# Side-chain replacements in a minibinder for a SurA N-terminal domain-containing protein

The target is a SurA N-terminal domain-containing protein from an Actinomycetota bacterium.

Target sequence: MKRWIPLVAAAGLALAACGPTLSGSAAVVGEQRLTDSELAETTTQLTEQLGIPESAQVSQAVLSRWIVAELVDEMASRKGVAVTKGDVDAAVAQEVERAGGQEALEQGALQAGVLPDAIPEVVRTTLLVEALSKGTITGDDPTGQTGLLTQIQQLSDEISPQVSPRFGTWDPAQLSVGALPDDLSTPAGAEEALVGLPPQQ

Starting binder: SSEELKRLLKEFKELMKFVEENIDKMTIEELEEYMRKLQELRRKIIEEAKKSDDEEANEVPFALIRFLFVYQRYINTVAQRQ

This is the structural model for those sequences.
């Protein structure tokens, strides 16, 4: 063991102040953690069922949606907004009907990066955002507070979601982990999609 | 303005719906063009939402969250065609 390893650990004090909360975690939002194992299980199941390789972009998309869901949950809790399991079940049933059956719903969800088992959770988050949208601001607010997007961004600033650096950084303005390409006319978007993956045959 | 945000959101939601419904029939080049337009609309919506405190601004988070799923569908589709 080299004597310099302790100095690297000490030099990592700034990382310790920001990073040690991430040990074994892909992301942390307040008291909620998404572990490395949970992320890997999700991305492996997604890519296996879709017949695509693992990628940084798949991981970033899963993380982005997880962080958003946790922020939505926290905001809903603070505002006393809730949805019941019955509300979720009814909304899932409506989505099944709109899709033309359970299998059609599951295939569409999978293509959008949602495992079948996660459909109720996605629906729940959607219902919470809808409820929050209806109950938040009025055009009559003389303080200039502030559409739901601004409130979510302020909550994000307060809670300070942490993401393992290998995936990128959380961007509350875009509600995403990593850079979503601003202009897809350049190869940057395609190159970013392939970064961290073995070459395709 | 409130009217500009309404226009941007309407266009954004309509284009997302169009992409979702037609992605399997699109070439990669067509899909990239639509995604480029969606990214431009998203940028304008985020900027315009900073100027507006009205009811329409409350729809922005829902639209941005929906876009994350559309973007994932795009990534997955491109990867499947490789």
């Amino acid at each position: 063991m080299k004597r310099w390893i302790p100095l690297v650990a000490a030099a990592g004090l700034a990382l310790a102040a920001c990073g040690p909360t991430l040990s074994g975690s892909a992301a942390v939002v307040g008291e909620q953690r998404l572990t490395d194992s949970e992320l890997a299980e999700t991305t492996t199941q997604l890519t296996e069922q879709l017949g695509i390789p693992e990628s940084a972009q798949v991981s970033q998309a899963v993380l982005s949606r997880w962080i958003v869901a946790e922020l939505v949950d926290e905001m809903a809790s603070r505002k006393g907004v809730a949805v019941t399991k019955g509300d979720v079940d009814a909304a899932v049933a409506q989505e099944v009907e709109r899709a033309g059956g359970q299998e059609a719903l599951e295939q569409g969800a999978l293509q959008a990066g949602v495992l079948p088992d996660a459909i109720p959770e996605v629906v729940r988050t959607t219902l919470l955002v809808e409820a929050l949208s209806k109950g938040t601001i009025t055009g009559d607010d003389p303080t200039g507070q502030t559409g739901l997007l601004t409130q979510i961004q302020q909550l994000s600033d307060e809670i300070s979601p942490q993401v393992s650096p290998r995936f990128g950084t959380w961007d509350p303005a875009q509600l995403s982990v990593g850079a979503l390409p601003d202009d897809l006319s350049t190869p940057a978007g395609a190159e970013e999609a392939l970064v961290g993956l073995p070459p395709q045959q | 303005s409130s009217e500009e945000l309404k226009r941007l959101l309407k266009e954004f939601k309509e284009l997302m719906k169009f992409v979702e419904e037609n992605i399997d029939k699109m070439t990669i080049e067509e899909l990239e063009e639509y995604m480029r337009k969606l990214q431009e609309l998203r940028r304008k919506i985020i900027e315009e939402a900073k100027k507006s405190d009205d009811e329409e601004a409350n729809e922005v988070p829902f639209a941005l969250i929906r876009f994350l799923f559309v973007y994932q569908r795009y990534i997955n589709t491109v990867a499947q065609r490789q």

Every structure and binding effect described here is a computed prediction, not a measurement.

## Along the binder's third helix

The first variant is N58D+F69I, and its predicted binding is reduced relative to the starting design, which remains the reference. Aspartate lacks asparagine's donor NH2, and position 58 loses its side-chain hydrogen bonds to target T136 and the S133 backbone. F69 lies against target R65, A112, V114 and V122, whereas the smaller isoleucine only grazes R65 and A112. Either loss could be responsible.

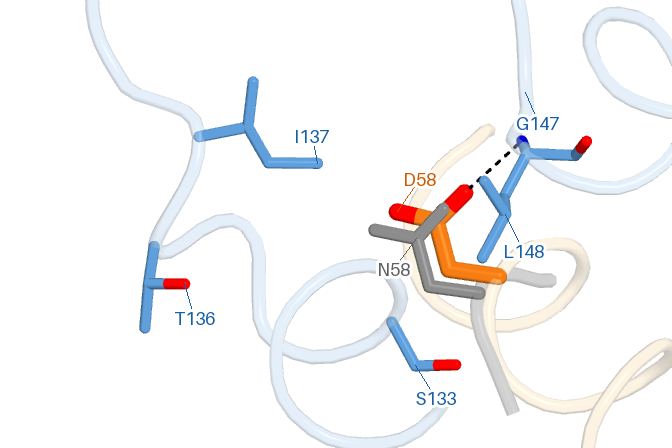
N58D near target S133, T136 and L148, with the old side chain gray, the new one orange and target residues blue. The close-ups each come from a single predicted structure, whose polar contacts are dashed; the text goes by what most predictions agree on, which may be fewer bonds.

With F67K+L68M, predicted binding is greatly reduced, and the variant is dropped. In the reference, F67 brushes target L180 and L68 rests against target R65. The variant has no reliable pose to compare. A positive charge near R65 may be unfavorable, but that is conjecture.

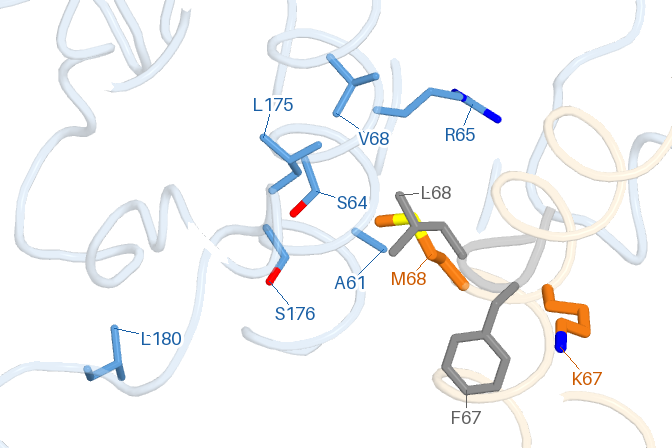
F67K+L68M near target R65, V68 and L180.

## Contacts from both interface helices

R42Y+N76K also greatly reduces predicted binding and is set aside. R42, in helix 2, hydrogen-bonds to target Q174. N76, in helix 3, fits against target L50 and I52 and bonds to the Q111 backbone. A long, charged lysine may suit that partly nonpolar site poorly, but no dependable pose emerges, and the tyrosine could equally be at fault.

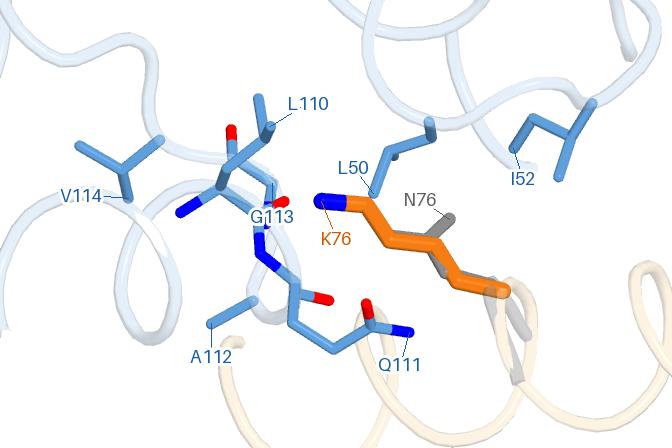
N76K laid onto the reference pose, near target L50, I52 and Q111.

For A57N+F62K, predicted binding is improved. A57 has no stable contact, while asparagine reaches target G147 and hydrogen-bonds to the backbone of L148 and L149. Lysine gives up the contact of F62 with target V129 and forms a salt bridge with E130. Both add polar pairings that plausibly help, though their shares are unknown. This variant becomes the reference.

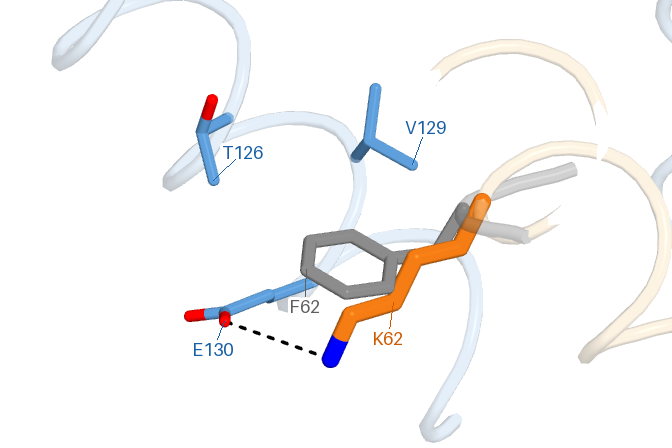
F62K beside target T126, V129 and E130.

Q39K+R42H leaves predicted binding unchanged. Q39 has no lasting contact in this reference, whereas lysine pairs with target D182 and bonds to the L180 backbone. Histidine touches target Q174 without arginine's hydrogen bond, and binder K62 loses its bridge to E130. Gains and losses may cancel, and neither replacement is kept.

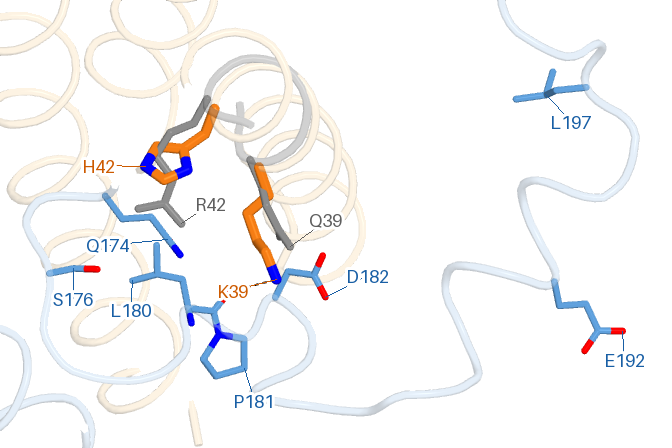
Q39K+R42H near target Q174, L180 and D182.

## The middle and far end of helix 3

Predicted binding is likewise unchanged by R73L+I75S. Leucine still meets target Q111 but cannot supply arginine's hydrogen bond to the G108 backbone. Serine turns a nonpolar contact with target Q57 into a hydrogen bond. The pose shifts, with binder Y71 and Q72 engaging Q57 while L68 and Q72 release target R65. The rearrangement appears to be an even trade, and the reference stands.

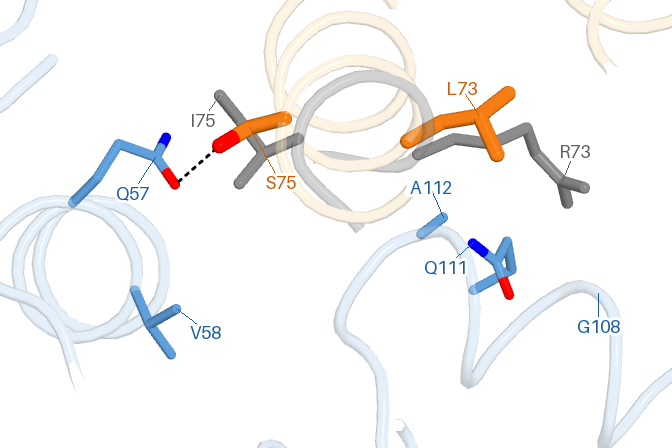
R73L+I75S near target Q57, G108 and Q111.

The variant I65L+R73S is no different in predicted binding and is not adopted. I65 sits against target V68 and V129, which the differently branched leucine only skims. Serine loses the bond to target G108 and scarcely reaches Q111. Neither original side chain seems essential, although a new backbone hydrogen bond from binder N58 to target S133 may compensate.

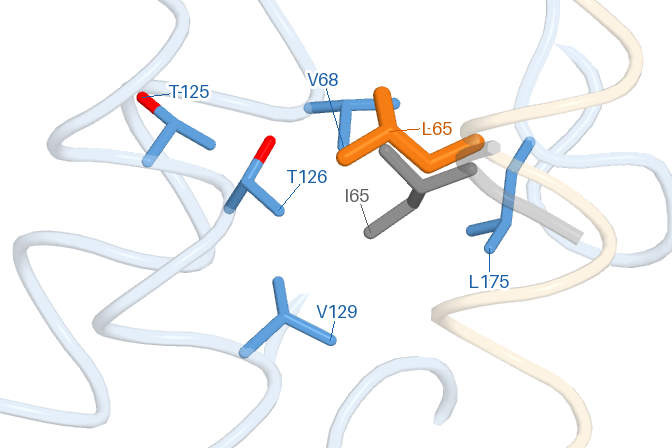
I65L near target V68, T125, T126 and V129.

## Helix 2 and its partners in helix 3

R42I+R43H has no appreciable effect on predicted binding. Isoleucine exchanges the hydrogen bond to target Q174 for nonpolar contact. R43 has no steady partner here, and histidine only brushes target Q174 and D182. The N58 backbone bond appears again. Position 42 seems to manage without a charge, but the reference keeps both arginines.

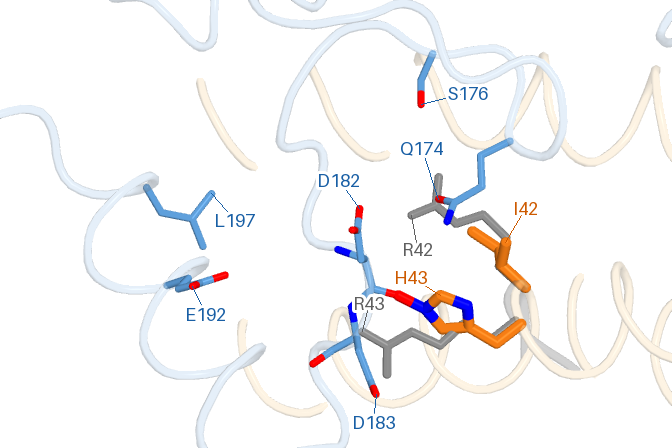
R42I+R43H near target Q174, D182 and E192.

With R43E+I65V, predicted binding again holds level, so neither is kept. Position 43 makes no persistent contact with either charge, which may explain why reversal is tolerated. The shorter valine loses target V129 and only grazes V68, while the N58 backbone bond recurs.

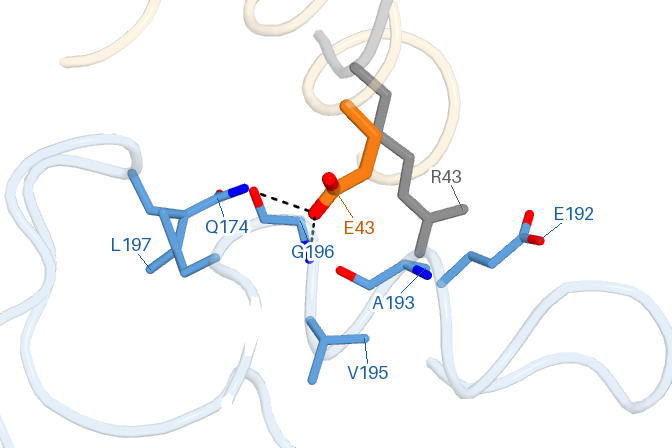
R43E with target Q174, E192 and L197.

Q39L+N76I leaves predicted binding where it was and is not carried forward. Leucine gains a contact with target P181. Isoleucine lies against target L50 and Q111 but gives up I52 and the hydrogen bond to the Q111 backbone, and binder L68 and Q72 lose target R65. Position 76 apparently accepts a compact nonpolar side chain as well as an amide.

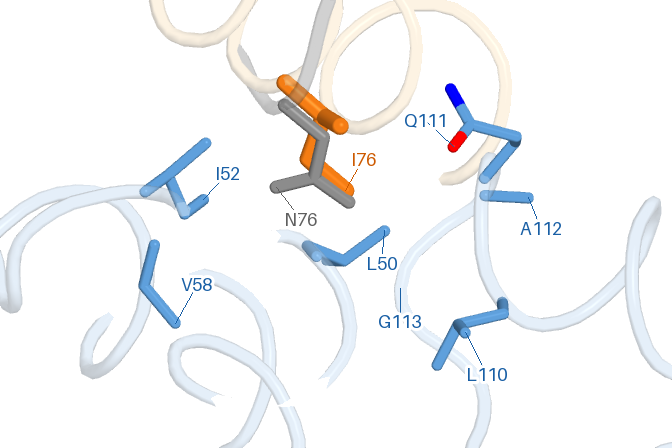
N76I among target L50, I52 and Q111.

Predicted binding is unchanged for E32P+R36Y, so the reference stays. Neither original residue has a stable target contact, and proline adds none, though it generally strains a helix. Tyrosine reaches target L184 and S185, while binder K62 loses some packing against E130. The added peripheral contact brings no evident net benefit.

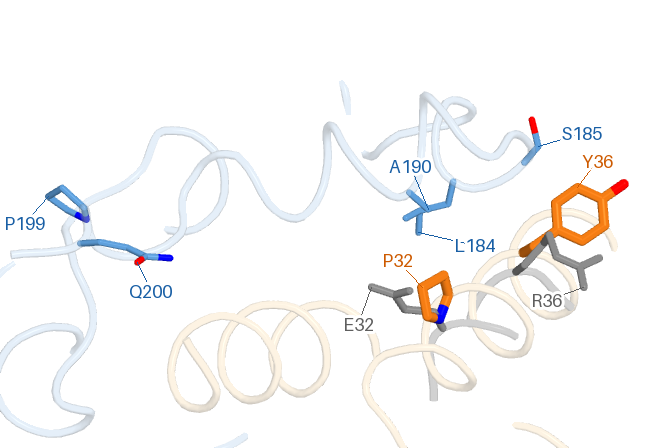
E32P+R36Y with target L184, S185 and A190.

## The nonpolar pocket and the surface around target R65

P61F+L68Q improves predicted binding. P61 touches target L148, L149 and I152. Phenylalanine keeps these and extends to target V68, V72, V129 and L175, while also restoring a backbone NH to the helix. Glutamine stays against target R65 but leaves S64, and binder D54 gains a hydrogen bond to the target G147 backbone. Better filling of the nonpolar pocket is the likeliest explanation, although P61F is not tested alone. Both replacements enter the reference.

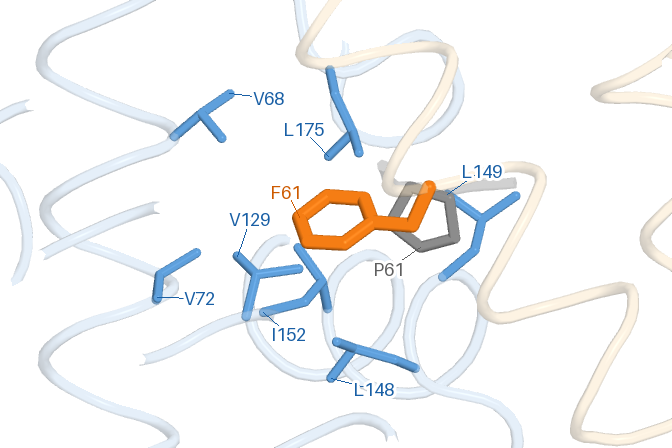
P61F among target V68, V72, V129, L148, L149, I152 and L175.

R42K+Q72F produces no clear change in predicted binding and is not retained. Lysine keeps the hydrogen bond to the target Q174 backbone but loses the one to its side chain. Phenylalanine adds contacts with target L50 and V58 at the cost of glutamine's bond to R65. A larger nonpolar surface may simply offset the lost polar pairings.

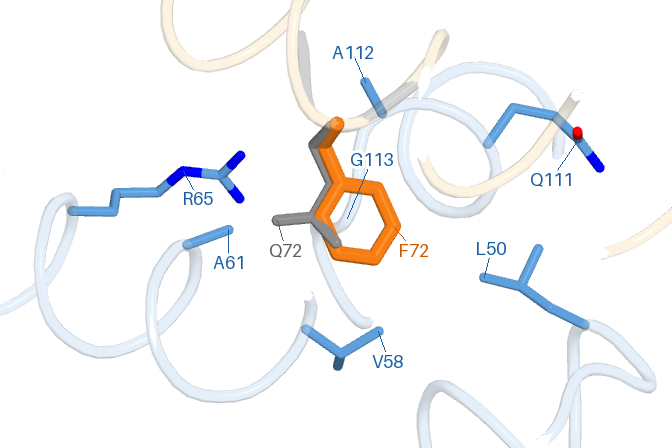
Q72F near target L50, V58, A61, R65 and A112.

For Y71R+R73L, predicted binding stays the same, as does the reference. Y71 rests on target L194, whereas arginine only skims target A61. Leucine preserves the contact of position 73 with target Q111. The aromatic contact at 71 therefore appears dispensable.

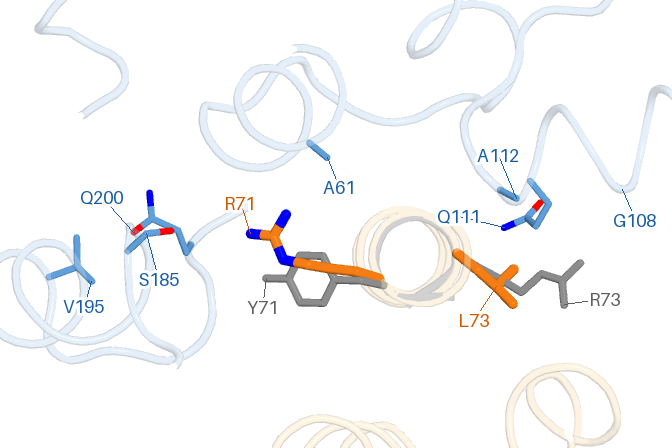
Y71R+R73L near target A61, Q111 and V195.

## Polar contacts around the pocket

I46V+K62H does not alter predicted binding and is left out. Valine keeps the contact with target Q174 and adds A173. Histidine still lies against target V129 and E130, as lysine does in this reference, but swaps the salt bridge for a hydrogen bond to S133. Position 62 seems able to use either polar partner.

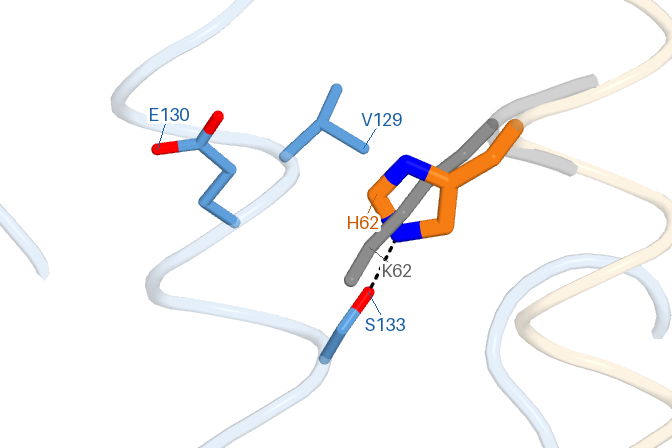
K62H beside target V129, E130 and S133.

Predicted binding is unchanged with Q68N+Q72D, and neither is adopted. Both side chains are shorter and lose target R65. Asparagine bonds instead to the target L175 backbone, and aspartate retains only A112, forming no salt bridge despite its charge. The pose shifts, and new packing by binder R42, I46 and L64 around target A173 to L175 may make up the difference.

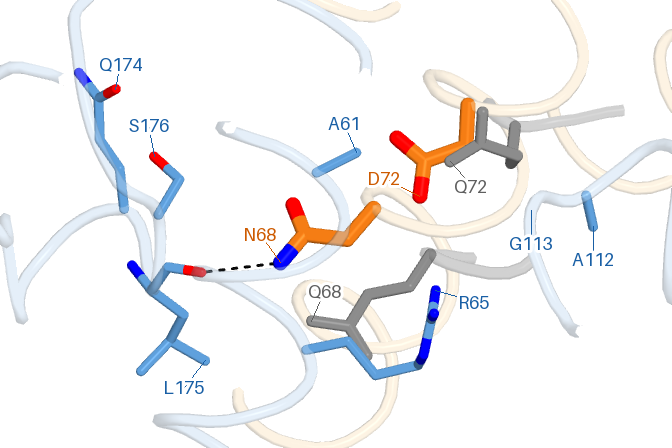
Q68N+Q72D near target R65, A112 and L175.

## The assembled interface

The best design carries A57N+P61F+F62K+L68Q. Its predicted binding is greatly improved over the start, and its interface is modelled with confidence.

Final binder: SSEELKRLLKEFKELMKFVEENIDKMTIEELEEYMRKLQELRRKIIEEAKKSDDEENNEVFKALIRFQFVYQRYINTVAQRQ

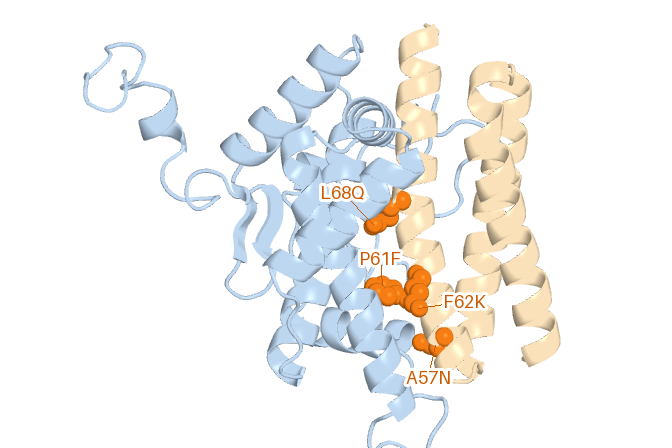
The whole final complex, with the target pale blue, the binder pale orange and the side chains that differ from the start as orange spheres.

## What the target wants from a binder

The predictions favor an interface carried by helix 3, with a large nonpolar side chain such as F61 in the pocket lined by target V68, V72, V129, L148, L149, I152 and L175. Beside it, they favor hydrogen-bonding amides: binder N57 for the target backbone from L148 to T150, and N58 for S133, T136 and L148. Lysine or histidine suits position 62 near target E130. Binder F69 covers target A112, V114 and V122, Q68 and Q72 meet R65, and N76 and Q80 engage L50, I52 and Q111. Since all replacements come in pairs, these individual roles are inferences.

Positions 39, 43, 46, 65 and 71 to 73, along with 75, tolerate the alternatives tried, and added contacts from helix 2 bring no predicted gain. The combinations to avoid are N58D+F69I, which removes hydrogen bonds and aromatic packing, and especially F67K+L68M and R42Y+N76K. Those two pairs both put lysine on helix 3 at a site with nonpolar contacts, a possible cause that remains unseparated from the accompanying replacement.